# Nanobody substitutions against an X8 domain-containing protein

The target was an X8 domain-containing protein from Liliopsida.

Target sequence: MASHAGRLLLLLALAAALAGRSEGAWCVCRPDLPDATLQRTLDYACGSAADCKPIQRNAACFAPDTVKAHCSYAVNSYYQRSGQNPLACVFSSTAVISSTDPSTNGCKYPATPRIVEH

Starting nanobody (VHH), numbered sequentially like the target: QVQLVESGGGLVQAGDSLRLSCAASGRTSGINAMGWFRQAPGKERERVASINTDDGGTDYADSVKGRFTISRDNAKRTLYLQMNTLKPEDTAVYYCAARVGIRDTYWGQGTQVTVSS

Predicted complex (target, then binder):
């Protein structure tokens, strides 16, 4: 049987293909910026719409324990929870839209936006 | 609800400058990001520039970096796009957008910018 994560990833791939989207849609932090800069972005996202429980100690996305990795998880959580809002990956030029799934072993980045009726 | 009204579009020649304005009204206290998008004939709408309203952080599409500047006035009800060194490729309908809360986006009706060579 496919896991919930496997079914979710399959549905996202099918949706992108059917809608003519060949790129995925994740928000990730720029890896070329200093940790101090990315820490501010991480804190902003976690203090707002992101769900940052997965990057806390002993959680699935804590490793790698770097500001860059935690920043990317946080801004992506924020972005997906916004329903991929066109104004939700703005983070003062510290983040960019990525077509590549940033997930790693043991840490799955959300890719299904939460739906909030407009 | 939020209402957005763009102005300042028009026909200009390559190399000219133009300043777009977007007046926001209604329940504007919840706006946490604003931006300019454009749609050229036969193309998808693309983000041009955006601004986070709480810290003023900005972001620009690569095609406009160094030429366009997004800003807000002190009253926080008007968004601007200063467009310098305009090119024919900048020809599009320009839309103002605002995000309220986490998921809600409001759009203006758009203003046409036409850049002739």
């Amino acid at each position: 049987m496919a896991s919930h994560a496997g079914r979710l990833l399959l549905l996202l791939a099918l949706a992108a293909a059917l809608a003519g989207r060949s790129e995925g849609a994740w928000c990730v932090c720029r890896p070329d910026l200093p940790d101090a800069t990315l820490q501010r972005t991480l804190d902003y996202a976690c203090g707002s719409a992101a769900d940052c429980k997965p990057i806390q100690r002993n959680a699935a996305c804590f490793a790698p324990d770097t500001v860059k990795a935690h920043c990317s998880y946080a801004v992506n959580s924020y972005y997906q929870r916004s329903g991929q809002n066109p104004l939700a990956c703005v983070f003062s030029s510290t983040a960019v839209i990525s077509s590549t799934d940033p997930s790693t072993n043991g840490c799955k980045y959300p890719a299904t936006p939460r739906i909030v009726e407009h | 609800q939020v209402q957005l009204v763009e102005s300042g579009g028009g026909l200009v020649q390559a190399g000219d400058s133009l300043r777009l304005s977007c007046a926001a009204s209604g329940r504007t206290s919840g706006i946490n990001a604003m931006g300019w998008f454009r749609q050229a004939p036969g193309k998808e709408r693309e983000r041009v520039a955006s601004i986070n309203t709480d810290d003023g952080g900005t972001d620009y599409a690569d095609s406009v970096k160094g030429r366009f500047t997004i800003s807000r006035d002190n009253a926080k009800r008007t968004l601007y796009l200063q467009m310098n060194t305009l090119k024919p490729e900048d020809t599009a309908v320009y839309y103002c957008a605002a995000r309220v809360g986490i998921r809600d986006t409001y759009w203006g009706q758009g203003t046409q910018v036409t850049v002739s060579s």

Every structure and binding outcome here came from computation rather than experiment.

## The CDR3 and CDR2 loops

Once R99Y and I102W were made in the starting binder, the predicted interaction was badly undermined. Binder R99 had hydrogen-bonded to target Y78 and the L87 backbone while resting against N85, L87 and A88, and binder I102 had touched target A49 and S82. The candidate had no reliable pose. Two aromatic rings may have been too bulky, but their effects could not be separated.

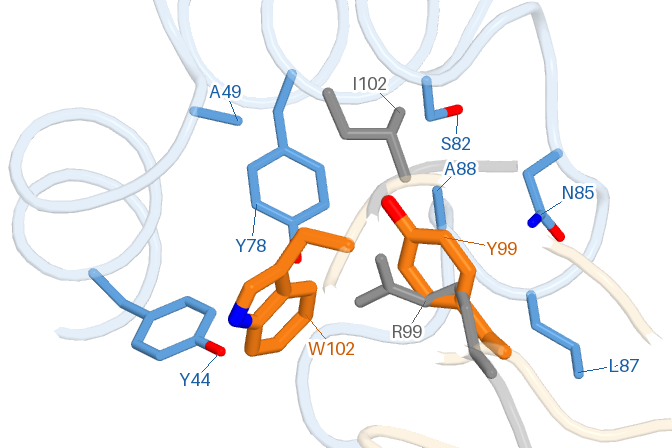
R99Y and I102W near target A49, Y78, S82 and L87, with old side chains gray, new ones orange and target residues blue. Here and below, any dashes link polar atoms that lie close in one sampled model; some don't hold up in repeat predictions, and the text doesn't count them.

Following D54V and D59S, the modelled complex was about as stable as before. Binder D54 had only grazed target Y44, and valine found no steady contact. Serine at 59 gave up a hydrogen bond to target S93 and merely brushed V90 and S93, suggesting that this bond contributed little. The starting design remained the current lead.

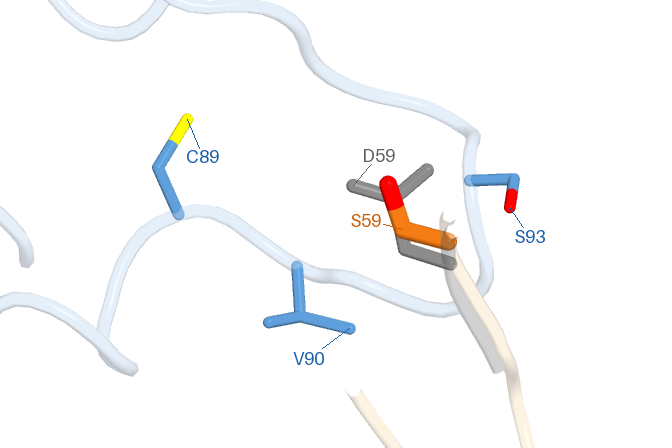
D59S beside target C89, V90 and S93.

When the binder took on I102L alone, the result was an improvement in predicted binding. Leucine kept isoleucine's contacts with target A49 and S82 and also reached Y78 and R81. The two side chains are equally large, but leucine branches farther from the backbone, which probably let it settle better against this largely helical patch. This candidate became the current lead.

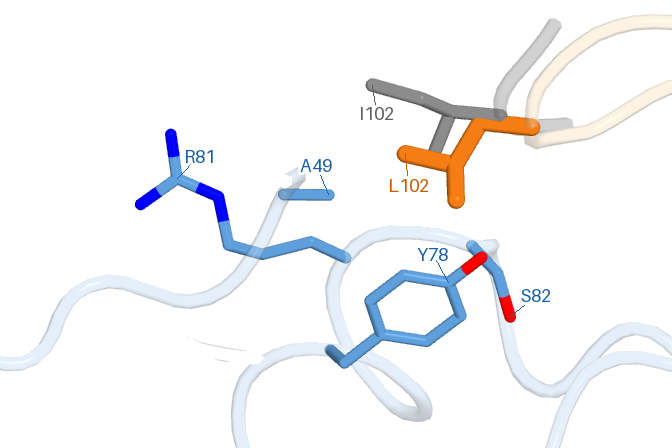
I102L among target A49, Y78, R81 and S82.

## CDR1 and CDR3 around target N85 and L87

Next came G35S with R103D, which sharply worsened predicted binding. Binder G35 had just skimmed target L87. Binder R103 had lain against target S82, hydrogen-bonding to the R81 backbone and, through its own backbone, to N85. No dependable pose remained. Aspartate is short and cannot donate arginine's side-chain hydrogen bonds, though serine might also have crowded target L87.

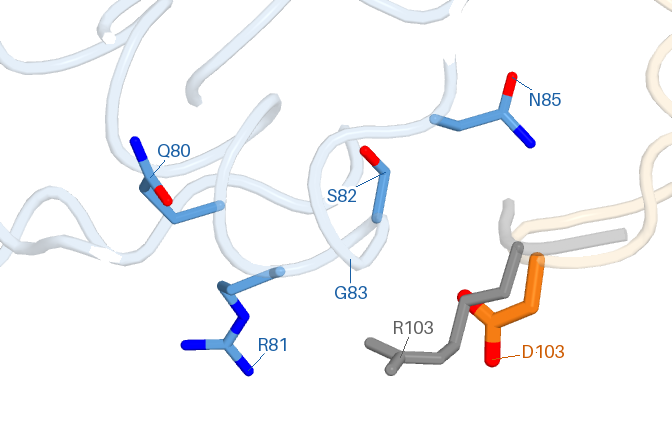
R103D near target R81, S82 and N85, overlaid on the earlier pose.

With M34F, G35V and D55L in place, the computed interaction was much weaker. Binder M34 and G35 had been at the fringe of target L87, while D55 had hydrogen-bonded to target S92. The candidate could not be placed with confidence. Position 34 normally points into a nanobody's core, so enlarging it and its neighbor may have disturbed the binding face.

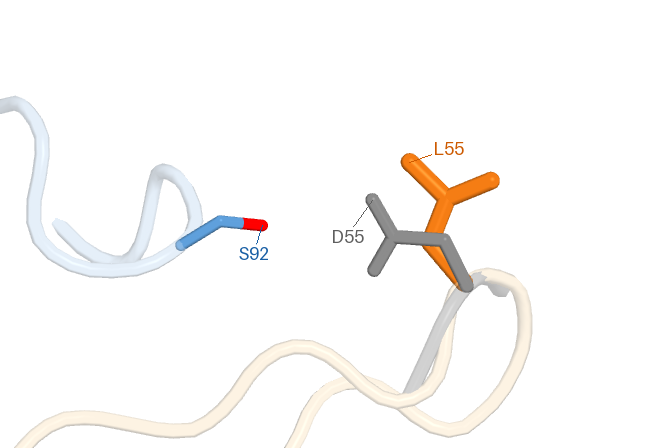
D55L beside target S92, overlaid on the earlier pose.

After D59H, L102S and D104L, the predicted complex was far less stable and had no trustworthy pose. In the current lead, binder D59 only brushed target S93 and A95, and D104 only brushed target N85. The most obvious loss was at 102, where a small, polar serine could hardly cover what leucine had, although that substitution was not tested alone.

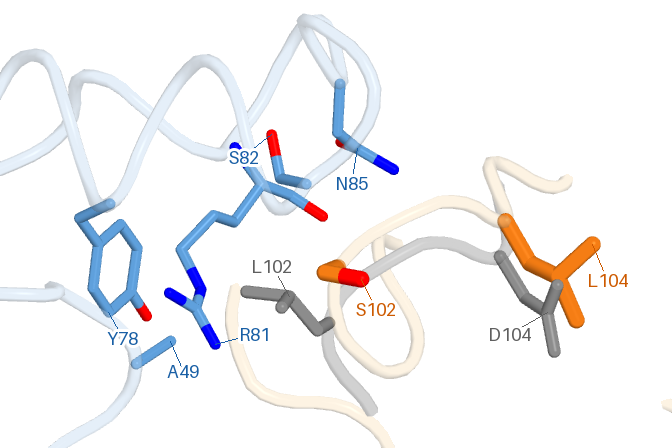
L102S and D104L near target Y78, R81, S82 and N85, overlaid on the earlier pose.

Giving the binder R99L, L102W and R103T brought a large loss of predicted binding. These substitutions replaced the main CDR3 contacts with target Y78, R81, S82 and L87 all at once, and no convincing pose emerged. Losing both arginines' hydrogen bonds while adding a large ring was plausibly more than the loop could absorb.

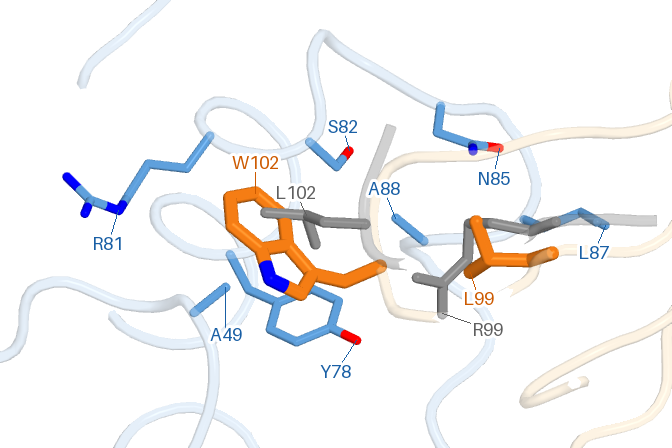
L102W and R99L near target A49, Y78, S82 and L87.

## Target V90 and the helical patch

Consider S50D with L102Y, a pairing that made predicted binding much worse. Binder S50 had sat against target V90, so aspartate would have put a charge beside a nonpolar side chain. Tyrosine would also have needed more room than leucine near target Y78 and S82. With no reliable pose, either explanation remained possible.

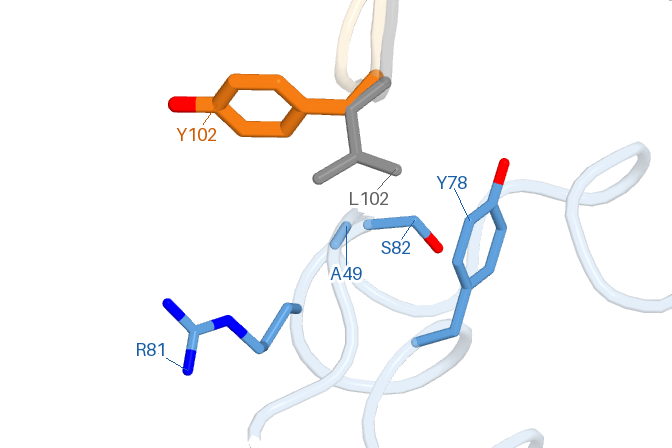
L102Y among target A49, Y78, R81 and S82, overlaid on the earlier pose.

Once S50I, L102Y and T105G were introduced, the modelled interaction was severely weakened and the pose uncertain. Isoleucine should suit target V90 chemically, but it is bulkier than serine and came with the same tyrosine at 102. Glycine also removed the side chain through which binder T105 had hydrogen-bonded to target N85.

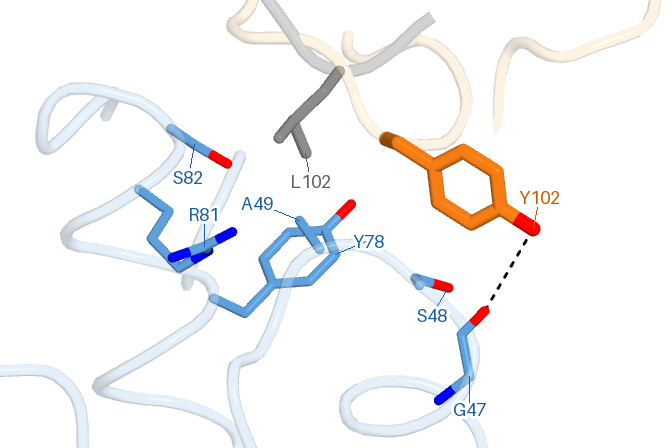
L102Y near target A49, Y78, R81 and S82.

Following R99L alone, the predicted complex was much less stable, with no dependable pose. Leucine could offer nonpolar contact to target L87, but could not reproduce arginine's hydrogen bonds to target Y78 and the L87 backbone. In this version of the binder, those bonds apparently helped hold the arrangement together.

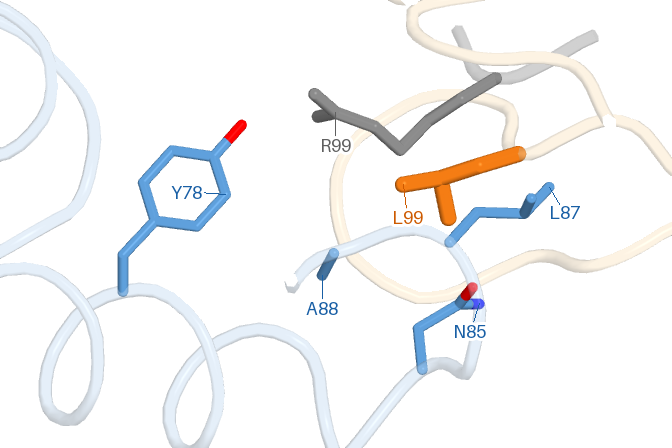
R99L beside target Y78, N85, L87 and A88.

When the binder acquired D59E and R103G, predicted binding fell steeply and no clear pose survived. The first substitution lengthened an acid that had made only marginal contact. The second removed the side chain lying along target R81 and S82 and probably loosened CDR3, making it the likelier cause, though an unproven one.

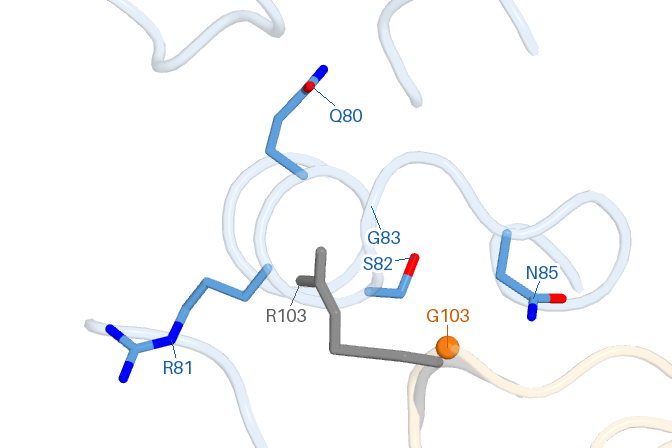
R103G near target R81, S82 and N85, overlaid on the earlier pose.

Then came D55T with R103K, which improved predicted binding. Threonine traded aspartate's hydrogen bond to target S92 for contact with Y44, a reasonable partner for its methyl group. Lysine lost the bond to the target R81 backbone but kept the S82 contact and the backbone-mediated bond to N85.

Elsewhere, binder R47 gained a hydrogen bond to the target C89 backbone, binder N52 gained one to target Y44, and binder D59 settled against target V90. The benefit may have come from these adjustments, and neither substitution could claim it alone. Both were carried forward in the current lead.

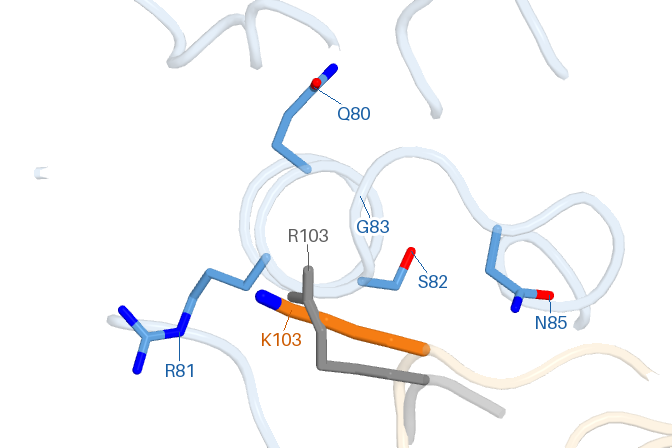
R103K beside target R81, S82 and N85.

## The edges of the target's N85 to S93 loop

With A97R made, the predicted interaction was drastically undermined, leaving no credible pose. Binder A97, at the base of CDR3, had only grazed target L87. A long, charged arginine probably could not fit beside that leucine, which suggested that a light contact need not mean spare room.

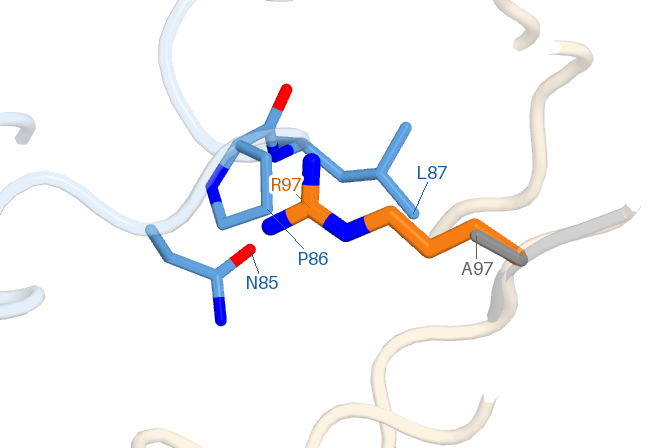
A97R near target N85, P86 and L87, overlaid on the earlier pose.

Following D59L, L102E and D104Q, the computed complex was far less stable and could not be positioned reliably. Binder D59 had by now been touching target V90 and hydrogen-bonding to the S93 backbone, a bond leucine's side chain could not make. Glutamate put a charge where binder L102 had provided nonpolar contact. Either could have mattered more than losing D104's faint contact with target N85.

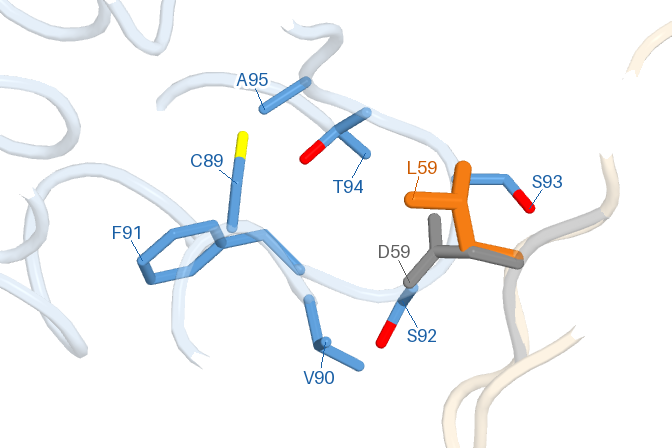
D59L near target V90, S93 and A95, overlaid on the earlier pose.

Adding S50E, A97L and L102I to the binder produced a large loss of predicted binding, with no settled pose. Isoleucine at 102 had supported a pose in the starting design, so that reversion seemed insufficient as an explanation. A charge next to target V90 or extra bulk next to target L87 was more suspect.

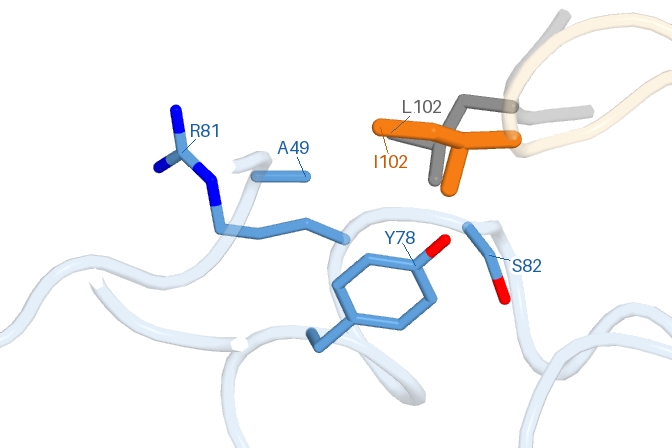
L102I among target A49, Y78, R81 and S82, overlaid on the earlier pose.

Take T55P with D104I, which greatly worsened predicted binding. Binder T55 had rested against target Y44, while D104 had scarcely met target N85. Those modest contacts did not readily explain why the pose became unreliable. Proline's backbone restriction or isoleucine's branching may have reshaped a loop.

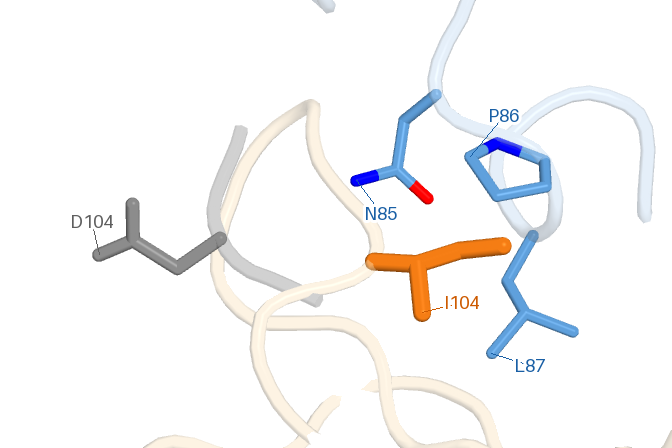
D104I near target N85, P86 and L87, overlaid on the earlier pose.

## CDR2 and the contacts around target L87

Once N52L and L102Y were made, the predicted interaction was much weaker, and the binder adopted a different pose. Position 52 went from hydrogen-bonding with target Y44 to touching N85, while position 102 left the helical patch for target E23. These new contacts reflected a relocated binder and were no evidence of a better local fit.

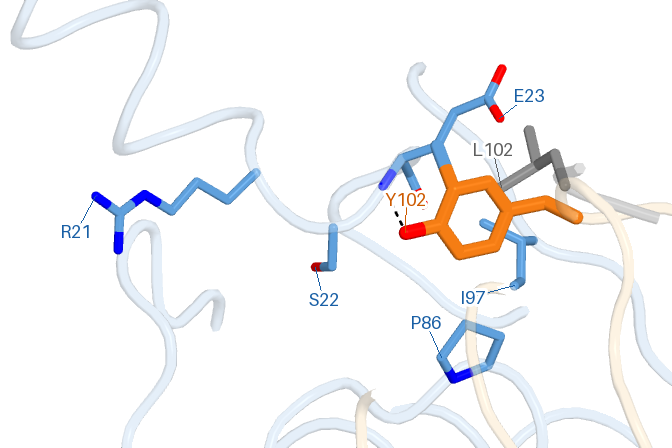
L102Y near target S22, E23 and P86, with the old binder overlaid on the new pose.

Following I51T, D59Q and R99L, the modelled complex was more stable, in a shifted pose. Position 51 still only skimmed target V90. Glutamine at 59 kept the V90 contact and exchanged the bond to the target S93 backbone for bonds to the C89 and A95 backbones, helped presumably by its longer reach and an amide that both donates and accepts. Leucine at 99 lost arginine's hydrogen bonds but stayed against target N85 and L87.

Binder R47 swapped its bond to target C89 for a salt bridge with E23, and binder A33 gained contact with target L87. Binder N52 left its bond to target Y44 and met V90, which binder S50 no longer contacted. R99L had been very costly alone in an earlier lead, so its acceptability evidently depended on the accompanying substitutions, those adopted in between, or both. All three were retained in the current lead.

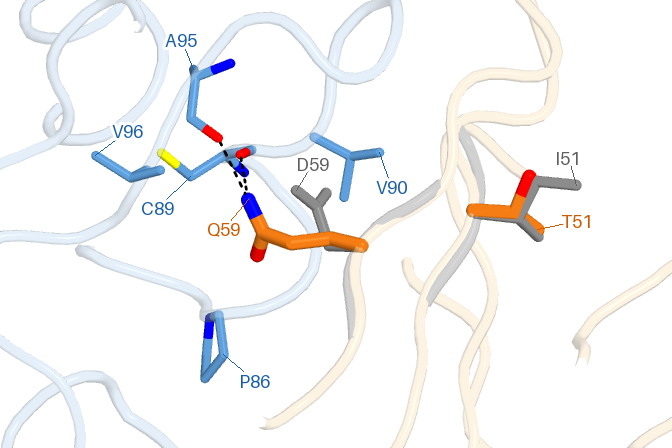
D59Q and I51T near target C89, V90 and A95, with the old binder overlaid on the new pose.

When the binder took on G35A and L99F, the result was a large loss of predicted binding and no reliable pose. Binder G35 had grazed target L87, and L99 had lain against target N85 and L87. Both substitutions added bulk around the same leucine, so crowding was a plausible cause. The current lead stayed unchanged.

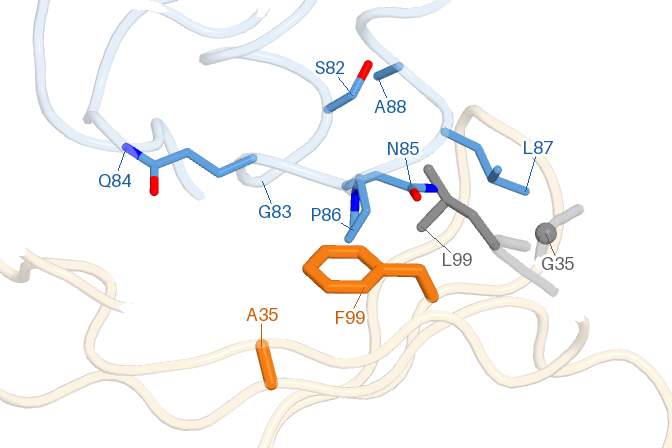
L99F and G35A near target N85, P86 and L87.

## What the predictions favored at this interface

The best design carried I51T, D55T, D59Q, R99L, I102L and R103K. Its predicted binding was far better than the starting design's, with moderate confidence in the interface.

Final sequence: QVQLVESGGGLVQAGDSLRLSCAASGRTSGINAMGWFRQAPGKERERVASTNTDTGGTQYADSVKGRFTISRDNAKRTLYLQMNTLKPEDTAVYYCAALVGLKDTYWGQGTQVTVSS

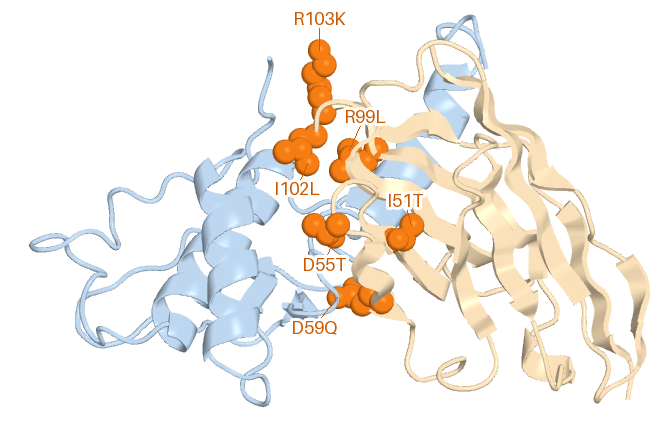
The final complex, with the target pale blue, the binder pale orange and side chains that differ from the start as orange spheres.

The predictions favored a close, mostly nonpolar fit around target P86 and L87, supplied by binder A33, F37 and L99, with binder T105 hydrogen-bonding to target N85 and binder R47 pairing with target E23. Position 99 depended on context, needing arginine's polar contacts, apparently, until other substitutions made leucine workable. Against target Y78 and S82, leucine at binder 102 had the clearest support, as the only improvement isolated by a single substitution. Every lead kept a long, basic residue at 103, although lysine there was not among the final design's main contacts.

In CDR2, the predictions favored side chains combining polar groups with modest packing. Binder D54 and T55 engaged target Y44, T55 also reached F91 and S92, and N52 lay against V90 and F91. Binder Q59 bridged the target C89 and A95 backbones, while the backbone of binder T58 bonded to target S93.

The things to avoid were larger residues at binder 35 and 97, acidic or bulky ones at 50, aromatics at 99 or 102, polar residues at 102, and short ones at 103. Of these, only A97R was tested alone, so the rest were warnings drawn from combinations. Overall, the predictions favored moderate aliphatic side chains over the target's nonpolar patches, with hydrogen bonds to its exposed loop backbone around them.